Target, a GCN5-like N-acetyltransferase from Alphaproteobacteria: MIDAILIRPAHPQDFPAMKAILRDTFERTWRPEITEAAARRYIETDIGGGFVAHSGADMLVAEADGRVAGLVHCVDDFIDALHVHSDFQRRGVGRRLLARAEGDIAEKGFPRVRLETDTFNEQARGFYRALGYVETAHYPDEEWQSGLTTVLMEKPLGHVE

Starting binder, an 80-residue minibinder: MDIEELIEKVAKKFFKELAEKKRRMSFLKHAIQFLAALDEFLEELSEDDDDDDFEFDPETTKEFAETFVEYYKQYFESAS

Structure prediction before any mutation:
């Protein structure tokens, strides 16, 4: 059985599903690692919804079985969002989104792809490492006291195709 | 301090410092770190409350999201 995954530009009709993907990722990955007060603020302020409202038209989505399964957003050589709904994890959606983003960044002439994750997110670090990314910097949050440490990851782009 | 003024001041400081250090993070990471910092300031402002939580009214919630995204776009998306 072959899963048909289509990577395509997002349309406004996708925005509700994209907001749900960001909420799903927040609830499963981030909420256990931050204070309950910060988690309530994230929900109350609807920052994820704001991100989709302002940048969603510039994103790519993965469509599987007629559903929006994931999204990716890039600025220059940096992937600032890559999220897959938990219903579609471990089915290659993330790899497909990442490969498409890498191709687009290479076509723009950038020599590498940059992205970030967190020290606590061992699954993400393992995922990117298996796909050729290396950790190049750590940014502890000493000023804002979130308790989190950002991990910058990079992958050289050697071939456009 | 007015909550709206606090949100603006924290956002300005947060993004200005990231831009000066040439740091890049995902949108969600920016949001999480910003919210953690803001929550500490809000707790200090509500010292006479029992649970230390501050309720956002609907107008303040809308302004918060708009302010955050405006500064994110100004400093992160235009830094290239």
């Amino acid at each position: 059985m072959i899963d048909a995954i289509l990577i395509r530009p997002a349309h406004p009709q996708d925005f509700p599903a994209m907001k749900a993907i960001l909420r799903d990722t927040f609830e499963r990955t981030w909420r256990p690692e931050i204070t309950e007060a910060a988690a309530r603020r994230y929900i109350e302020t609807d920052i994820g919804g704001g991100f989709v409202a302002h940048s969603g038209a510039d994103m790519l989505v993965a469509e599987a079985d007629g559903r929006v399964a994931g999204l990716v957003h890039c600025v220059d050589d940096f992937i600032d969002a890559l999220h897959v709904h938990s219903d579609f994890q471990r089915r290659g959606v993330g790899r497909r989104l990442l490969a498409r983003a890498e191709g687009d960044i290479a076509e723009k002439g950038f020599p590498r792809v940059r992205l970030e994750t967190d020290t606590f997110n061992e699954q993400a670090r393992g995922f990117y490492r298996a796909l050729g990314y290396v950790e190049t910097a750590h940014y502890p949050d000493e000023e804002w006291q979130s308790g989190l440490t950002t991990v910058l990851m990079e992958k050289p782009l050697g071939h456009v195709e | 301090m007015d909550i709206e003024e606090l949100i603006e001041k924290v956002a300005k400081k947060f993004f200005k410092e990231l831009a000066e250090k040439k740091r890049r993070m995902s949108f969600l990471k920016h949001a999480i770190q910003f919210l953690a910092a803001l929550d500490e300031f809000l707790e200090e402002l509500s010292e006479d409350d029992d649970d230390d939580d501050f309720e956002f009214d609907p107008e303040t919630t809308k302004e918060f999201a708009e302010t955050f995204v405006e500064y994110y776009k100004q400093y992160f998306e235009s830094a290239s």

The site spans target helices bearing Trp30, Arg41, Tyr42, Thr45 and Phe51, strands bearing Asp80 and Glu116, and loops bearing Asp118 and Trp144. All structures and outcomes here are computed, and none has been checked by experiment.

Each design is compared with the parent sequence, the best so far. Mutated residues belong to the binder, and the partners they touch belong to the target.

## Design 1

Problem: Glu17, in helix 1, lies near the target's like-charged Glu143, while Glu43, in helix 2, grazes Ala37. Do glutamine in place of Glu17 and leucine in place of Glu43 make a better or worse binder?

Solution: Neither; predicted binding stays comparable, and the parent stands. Gln17 rests on Trp144, and Leu43 finds no steady partner. The repulsion removed was probably minor.

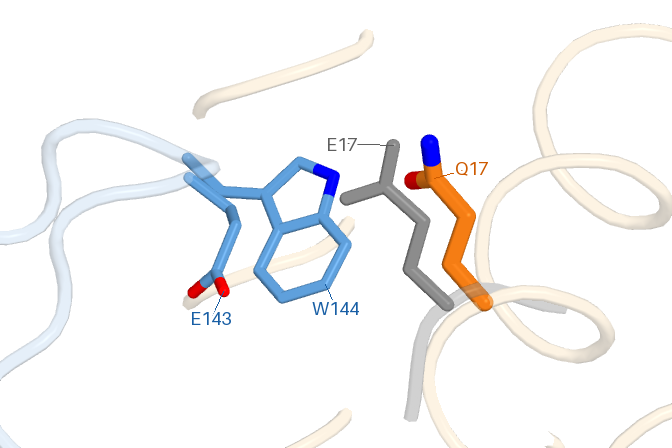
Glutamine in place of Glu17 near Glu143 and Trp144, with the old side chain gray, the new orange and target residues blue. Here and below, any dashes link polar atoms that lie close in one sampled model; some don't hold up in repeat predictions, and the text doesn't count them.

## Design 2

Problem: Asp39, in helix 2, touches Ala37 and forms a salt bridge with Arg41, which loop residue Phe54 brushes. Predict how serine in place of Asp39 and methionine in place of Phe54 affect complex formation.

Solution: It is predicted to be essentially unaffected, so neither is kept. Ser39 contacts Ala37 and Ala38, and Met54 remains peripheral. The salt bridge appears dispensable.

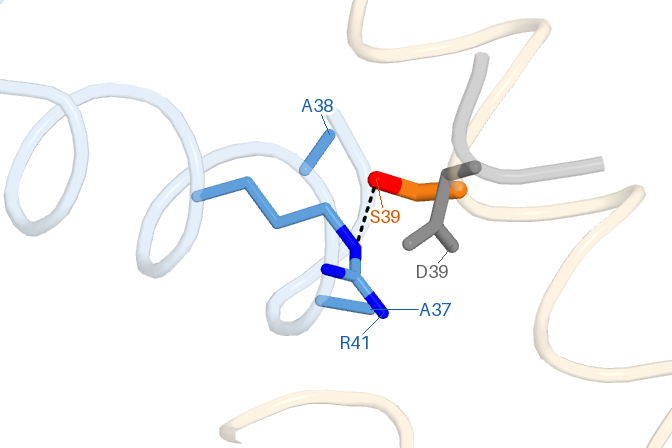
Serine in place of Asp39, with target Ala37, Ala38 and Arg41.

## Design 3

Problem: Loop residue Met25 lies against Glu116 and Thr150, and Gln33, in helix 2, against Asp141. Evaluate the effect on affinity of phenylalanine in place of Met25 and leucine in place of Gln33.

Solution: Predicted affinity increases, and both are kept. Phe25 retains methionine's partners, Leu33 skims Trp144 and Ser146, and binder Lys29 gains a salt bridge to Asp141. A rigid ring may cover the strands better, though neither mutation is isolated.

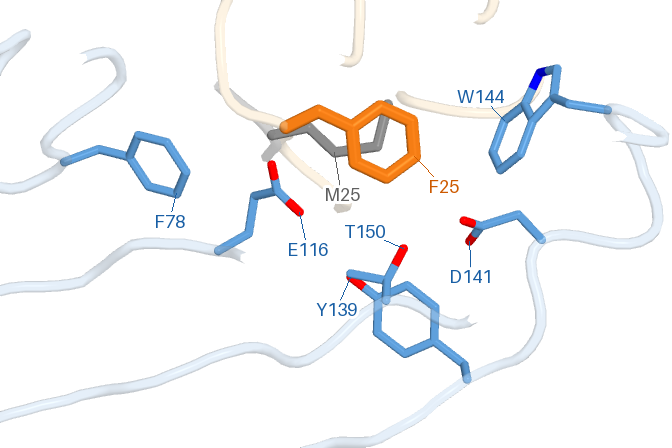
Phenylalanine in place of Met25, with target Glu116, Tyr139 and Thr150.

## Design 4

Problem: In helix 2, Ile32 contacts the target's Phe26, Trp30 and Ile34, and Leu35 contacts Arg41, Tyr42 and Ile47. With leucine in place of Ile32 and arginine in place of Leu35, does binding drop?

Solution: Yes, predicted binding drops, and the parent stands. Leu32 trades Phe26 for Tyr42, while Arg35 touches only the like-charged Arg41. Losing hydrophobic contact without gaining a polar bond may be the cost here.

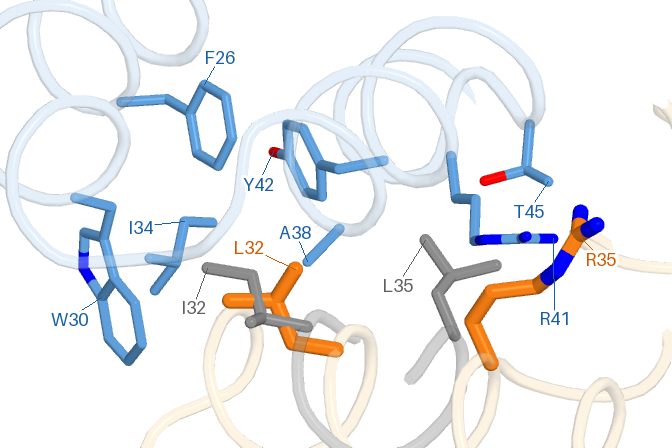
Leucine in place of Ile32 and arginine in place of Leu35, with target Trp30, Arg41 and Tyr42.

## Design 5

Problem: Leu28, in helix 2, meets the target's Thr25, Trp30 and Tyr42, while Glu70, in helix 3, grazes His54. What happens to binding with glutamine in place of Leu28 and histidine in place of Glu70?

Solution: It likely stays put in the model, and neither is kept. Gln28 hydrogen-bonds to Thr25 and the Leu22 backbone and touches Phe26, Trp30 and His83, plausibly offsetting the cost of burying an amide. His70 makes no lasting contact.

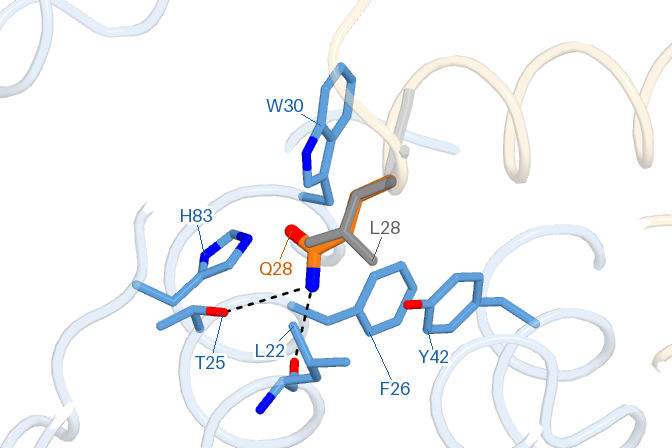
Glutamine in place of Leu28, with target Leu22, Thr25, Trp30 and His83.

## Design 6

Problem: Lys29, in helix 2, lies on Trp30, forms salt bridges with Asp118 and Asp141, and hydrogen-bonds to Thr150. Ala65, in helix 3, skims the surface around Ile47. Are histidine in place of Lys29 and serine in place of Ala65 beneficial?

Solution: No, the pair is predicted to be detrimental and is dropped. His29 keeps Trp30 and hydrogen-bonds to Asp118 but makes neither salt bridge. Ser65's contacts stay faint, so the lost charge is the likelier cause.

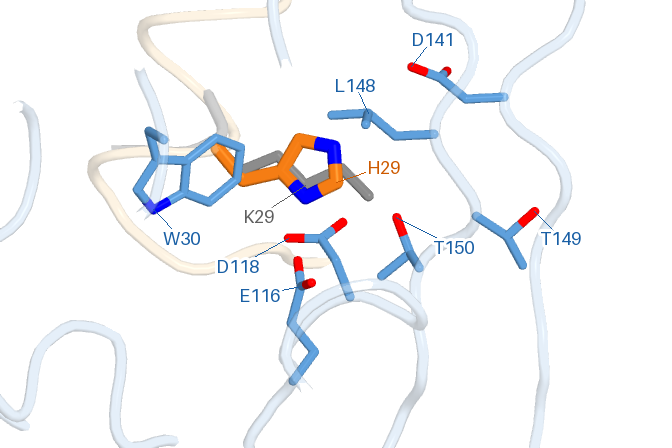
Histidine in place of Lys29, with target Trp30, Asp118, Asp141 and Thr150.

## Design 7

Problem: Lys29 pairs with Asp118 and Asp141, and Leu35 contacts Arg41, Tyr42 and Ile47. Do glutamine in place of Lys29 and tyrosine in place of Leu35 make a better or worse binder?

Solution: A worse one, by prediction, so the parent stands. Gln29 hydrogen-bonds to Asp118 and the Thr117 backbone, and Tyr35 to Thr45. However, both salt bridges vanish, as do hydrogen bonds from binder Ser26 to Glu116 and binder Phe27 to Asp80. This acidic patch seems to prefer a cation, though Tyr35 may contribute.

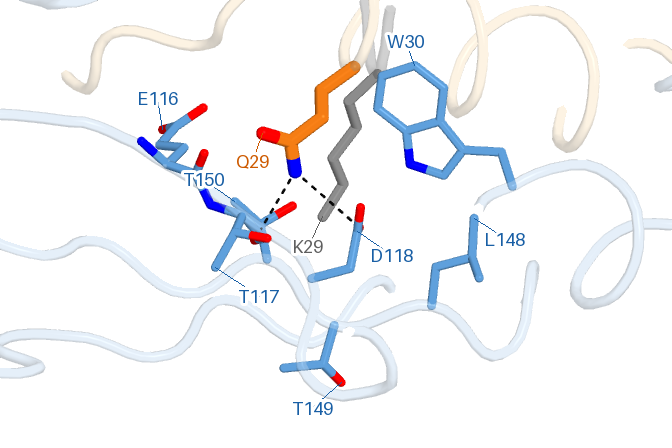
Glutamine in place of Lys29, with target Trp30, Thr117 and Asp118.

## Design 8

Problem: Loop residue Ser26 hydrogen-bonds to Glu116, and Phe76, in helix 3, rests on Val75. Predict how isoleucine in place of Ser26 and leucine in place of Phe76 affect complex formation.

Solution: Little change is predicted, and neither is kept. Ile26 lies against the target's Phe78, Asp80 and Glu116, while Leu76 only grazes His54. New packing, and a salt bridge from binder Arg24 to Asp76, may offset the lost hydrogen bonds.

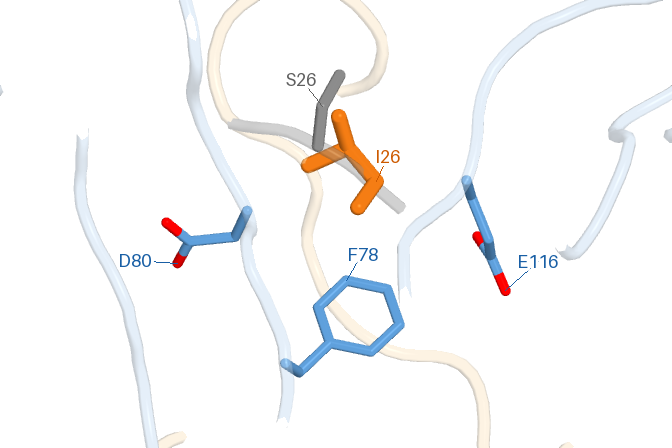
Isoleucine in place of Ser26, with target Phe78, Asp80 and Glu116.

## Design 9

Problem: Phe27, in helix 2, contacts Ile47 and Phe51 and makes a backbone hydrogen bond with Asp80. Ile32 contacts the target's Phe26, Trp30 and Ile34. Evaluate the effect on affinity of tyrosine in place of Phe27 and leucine in place of Ile32.

Solution: Computed affinity increases, and both are kept. Tyr27 retains Phe51 and a bond to Asp80 while reaching His54, and Leu32 sits against Trp30 and Tyr42. Both may fit this aromatic surface better. Leu32 also appeared in design 4, so its companions evidently matter.

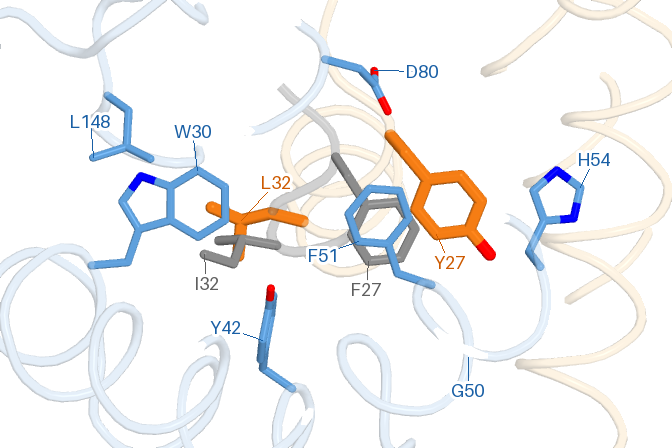
Tyrosine in place of Phe27 and leucine in place of Ile32, with target Trp30, Tyr42, Phe51 and His54.

## Design 10

Problem: Phe14, in helix 1, touches Trp144; Phe25 covers Glu116, Tyr139 and Thr150; Tyr27 meets Phe51 and His54. With leucine in place of Phe14, tyrosine in place of Phe25 and valine in place of Tyr27, does binding drop?

Solution: Yes, predicted binding drops sharply, and all three are discarded. Leu14 and Tyr25 keep the same partners, but Val27 loses His54. Valine is the main suspect, being short, branched and unable to stack on Phe51 as a ring can.

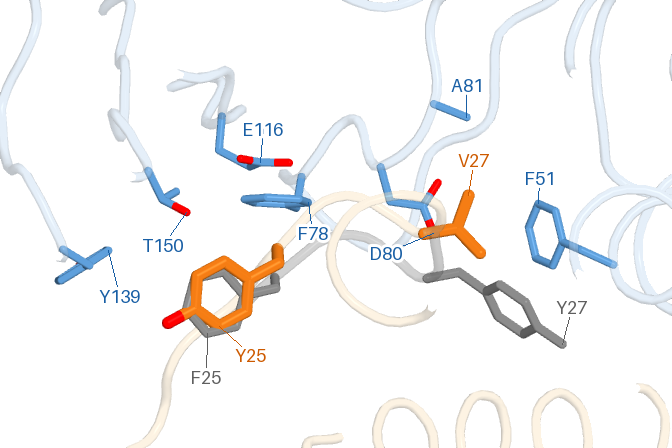
Tyrosine in place of Phe25 and valine in place of Tyr27, with target Phe51, Asp80, Glu116 and Tyr139.

## Design 11

Problem: Leu35 now contacts Arg41 and Tyr42, and loop residue Phe56 contacts Arg41 and Thr45. What happens to binding with arginine in place of Leu35 and methionine in place of Phe56?

Solution: It likely goes up in the model, and both are kept. Arg35 still neighbors Arg41 but hydrogen-bonds to Thr45, a bond absent in design 4. Met56 touches only Thr45, and its flexibility may leave room for the arginine.

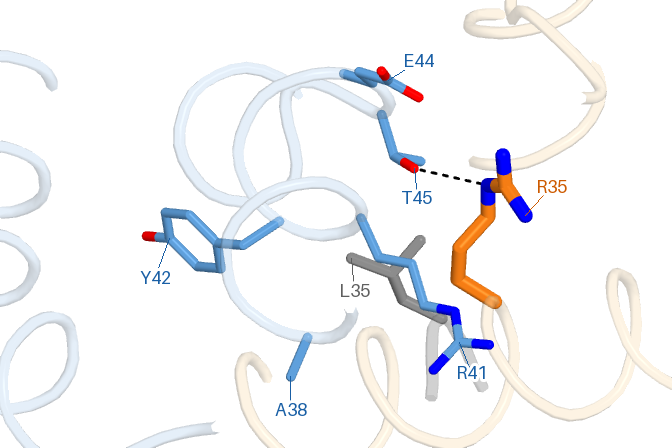
Arginine in place of Leu35, with target Arg41, Glu44 and Thr45.

## Design 12

Problem: Tyr27 lies on Phe51 and bonds through its backbone to Asp80, while Met56 touches Thr45. Are glutamate in place of Tyr27 and tyrosine in place of Met56 beneficial?

Solution: No, they are predicted to be severely detrimental and are dropped. The model cannot place this binder reliably, so new contacts are unknown. A carboxylate beside hydrophobic Phe51 and acidic Asp80 is a plausible cause, though Tyr56 cannot be cleared.

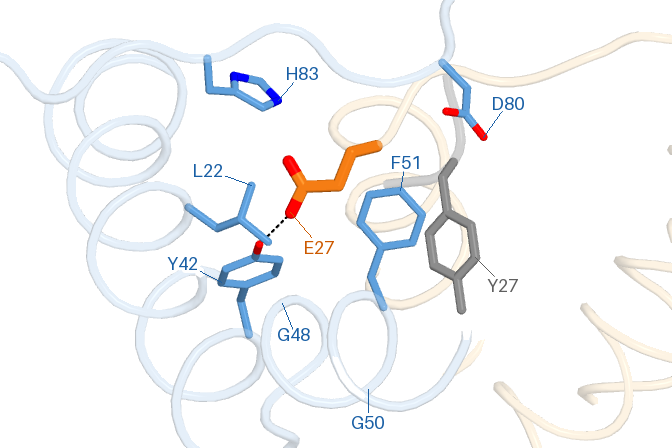
Glutamate in place of Tyr27, with target Phe51 and Asp80.

## Design 13

Problem: Leu18, in helix 1, touches Trp144; Leu28 contacts Trp30, Tyr42, Ile47 and Phe51; Ala65 grazes His54. Do glutamine in place of both Leu18 and Leu28, and phenylalanine in place of Ala65, make a better or worse binder?

Solution: A better one, by prediction, and all three are kept. Gln18 largely leaves Trp144, Gln28 hydrogen-bonds to Tyr42, and Phe65 spreads over Thr45, Asp46, Ile47, Gly50 and His54. Since Gln28 brought no evident gain in design 5, the ring filling space left by alanine is an attractive but unproven explanation.

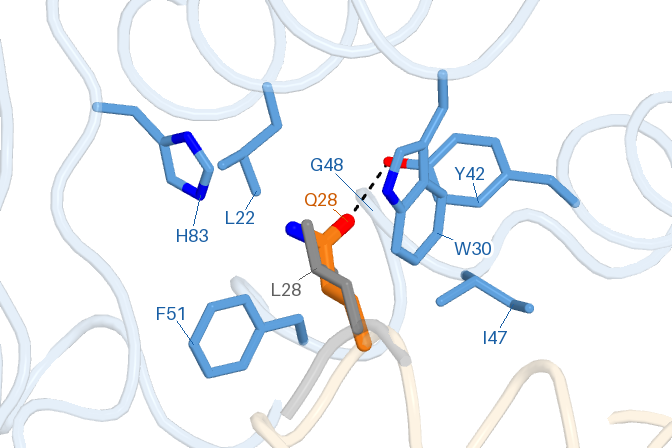
Glutamine in place of Leu28, with target Leu22, Tyr42, Ile47 and Phe51.

## Design 14

Problem: In helix 3, Thr61 brushes Thr45 and Val69 rests on His54. Predict how lysine in place of Thr61 and asparagine in place of Val69 affect complex formation.

Solution: It is predicted to be favored, and both are kept. Lys61 lies on Thr45 and engages Glu44 through a salt bridge and a hydrogen bond to its backbone. Binder Arg35 and Met56 also bond to Glu44, while Asn69 keeps His54. This new polar network probably explains the gain.

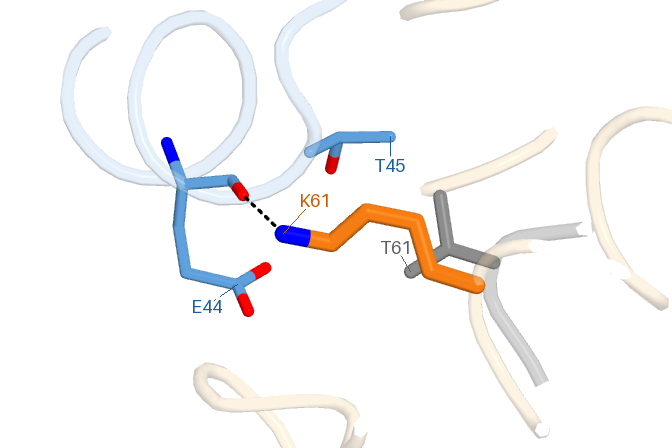
Lysine in place of Thr61, with target Glu44 and Thr45.

## Design 15

Problem: Leu32 now contacts Trp30, Ala38, Arg41, Tyr42, Ile47 and Leu148. Loop residue Glu77 hydrogen-bonds to His54 and touches Val75. Evaluate the effect on affinity of isoleucine in place of Leu32 and glutamine in place of Glu77.

Solution: Predicted affinity decreases, and the parent stands. Ile32 loses Ala38 and Arg41, perhaps because it branches closer to the backbone. Gln77 has no steady partner, and binder Lys61 loses its salt bridge. Either mutation could be responsible.

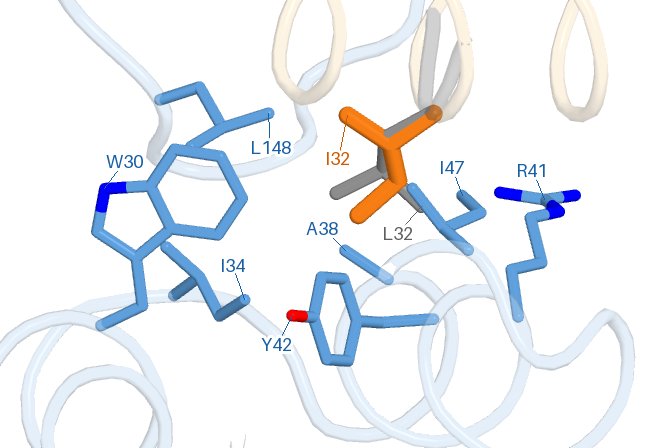
Isoleucine in place of Leu32, with target Trp30, Ala38, Arg41 and Tyr42.

## Design 16

Problem: Phe14 touches Trp144, and Asp39 pairs with Arg41. With tyrosine in place of both Phe14 and Asp39, does binding drop?

Solution: No, predicted binding holds steady, and neither is kept. Tyr14 preserves the ring contact with Trp144, while Tyr39 only skims Arg41. As in design 2, that salt bridge seems to add little.

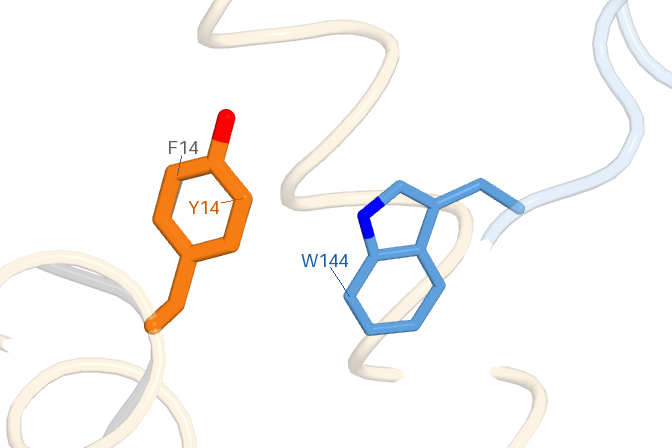
Tyrosine in place of Phe14, with target Trp144.

## What the predictions favor

The best is design 14, which accumulates the mutations of designs 3, 9, 11, 13 and 14. Its interface is modelled confidently, and it is predicted to bind far better than the starting binder.

Final binder: MDIEELIEKVAKKFFKEQAEKKRRFSYQKHALLFRAALDEFLEELSEDDDDDDFEMDPETKKEFFETFNEYYKQYFESAS

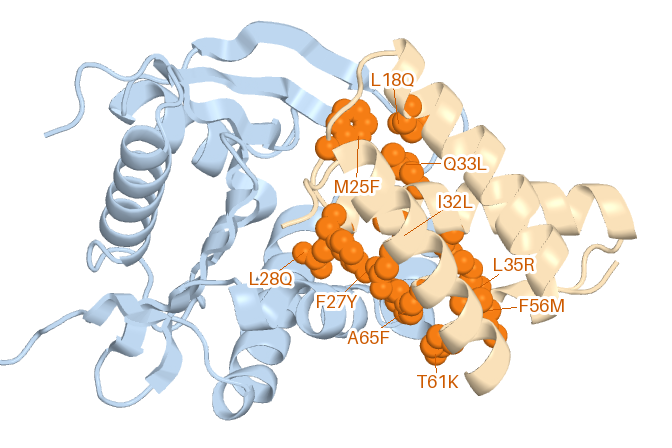
The final complex, target pale blue and binder pale orange, with side chains that differ from the start as orange spheres.

Because mutations came in groups, individual preferences remain inferences. Binder helix 2 and the loop before it carry the core of the interface. The predictions favor phenylalanine at 25 over the target's strands, an aromatic ring at 27 against Phe51, lysine at 29 beside Glu116 and Asp118, and leucine at 32 against Trp30 and Tyr42. Position 28 accepts leucine or a hydrogen-bonded glutamine.

Along the target helix bearing Glu44 and Thr45, they favor lysine at binder position 61, phenylalanine at 65, and arginine at 35 when it finds a polar partner. Positions 17, 26 and 39 appear tolerant. The changes to avoid are removing the charge at 29 and, above all, putting a small or acidic side chain at 27.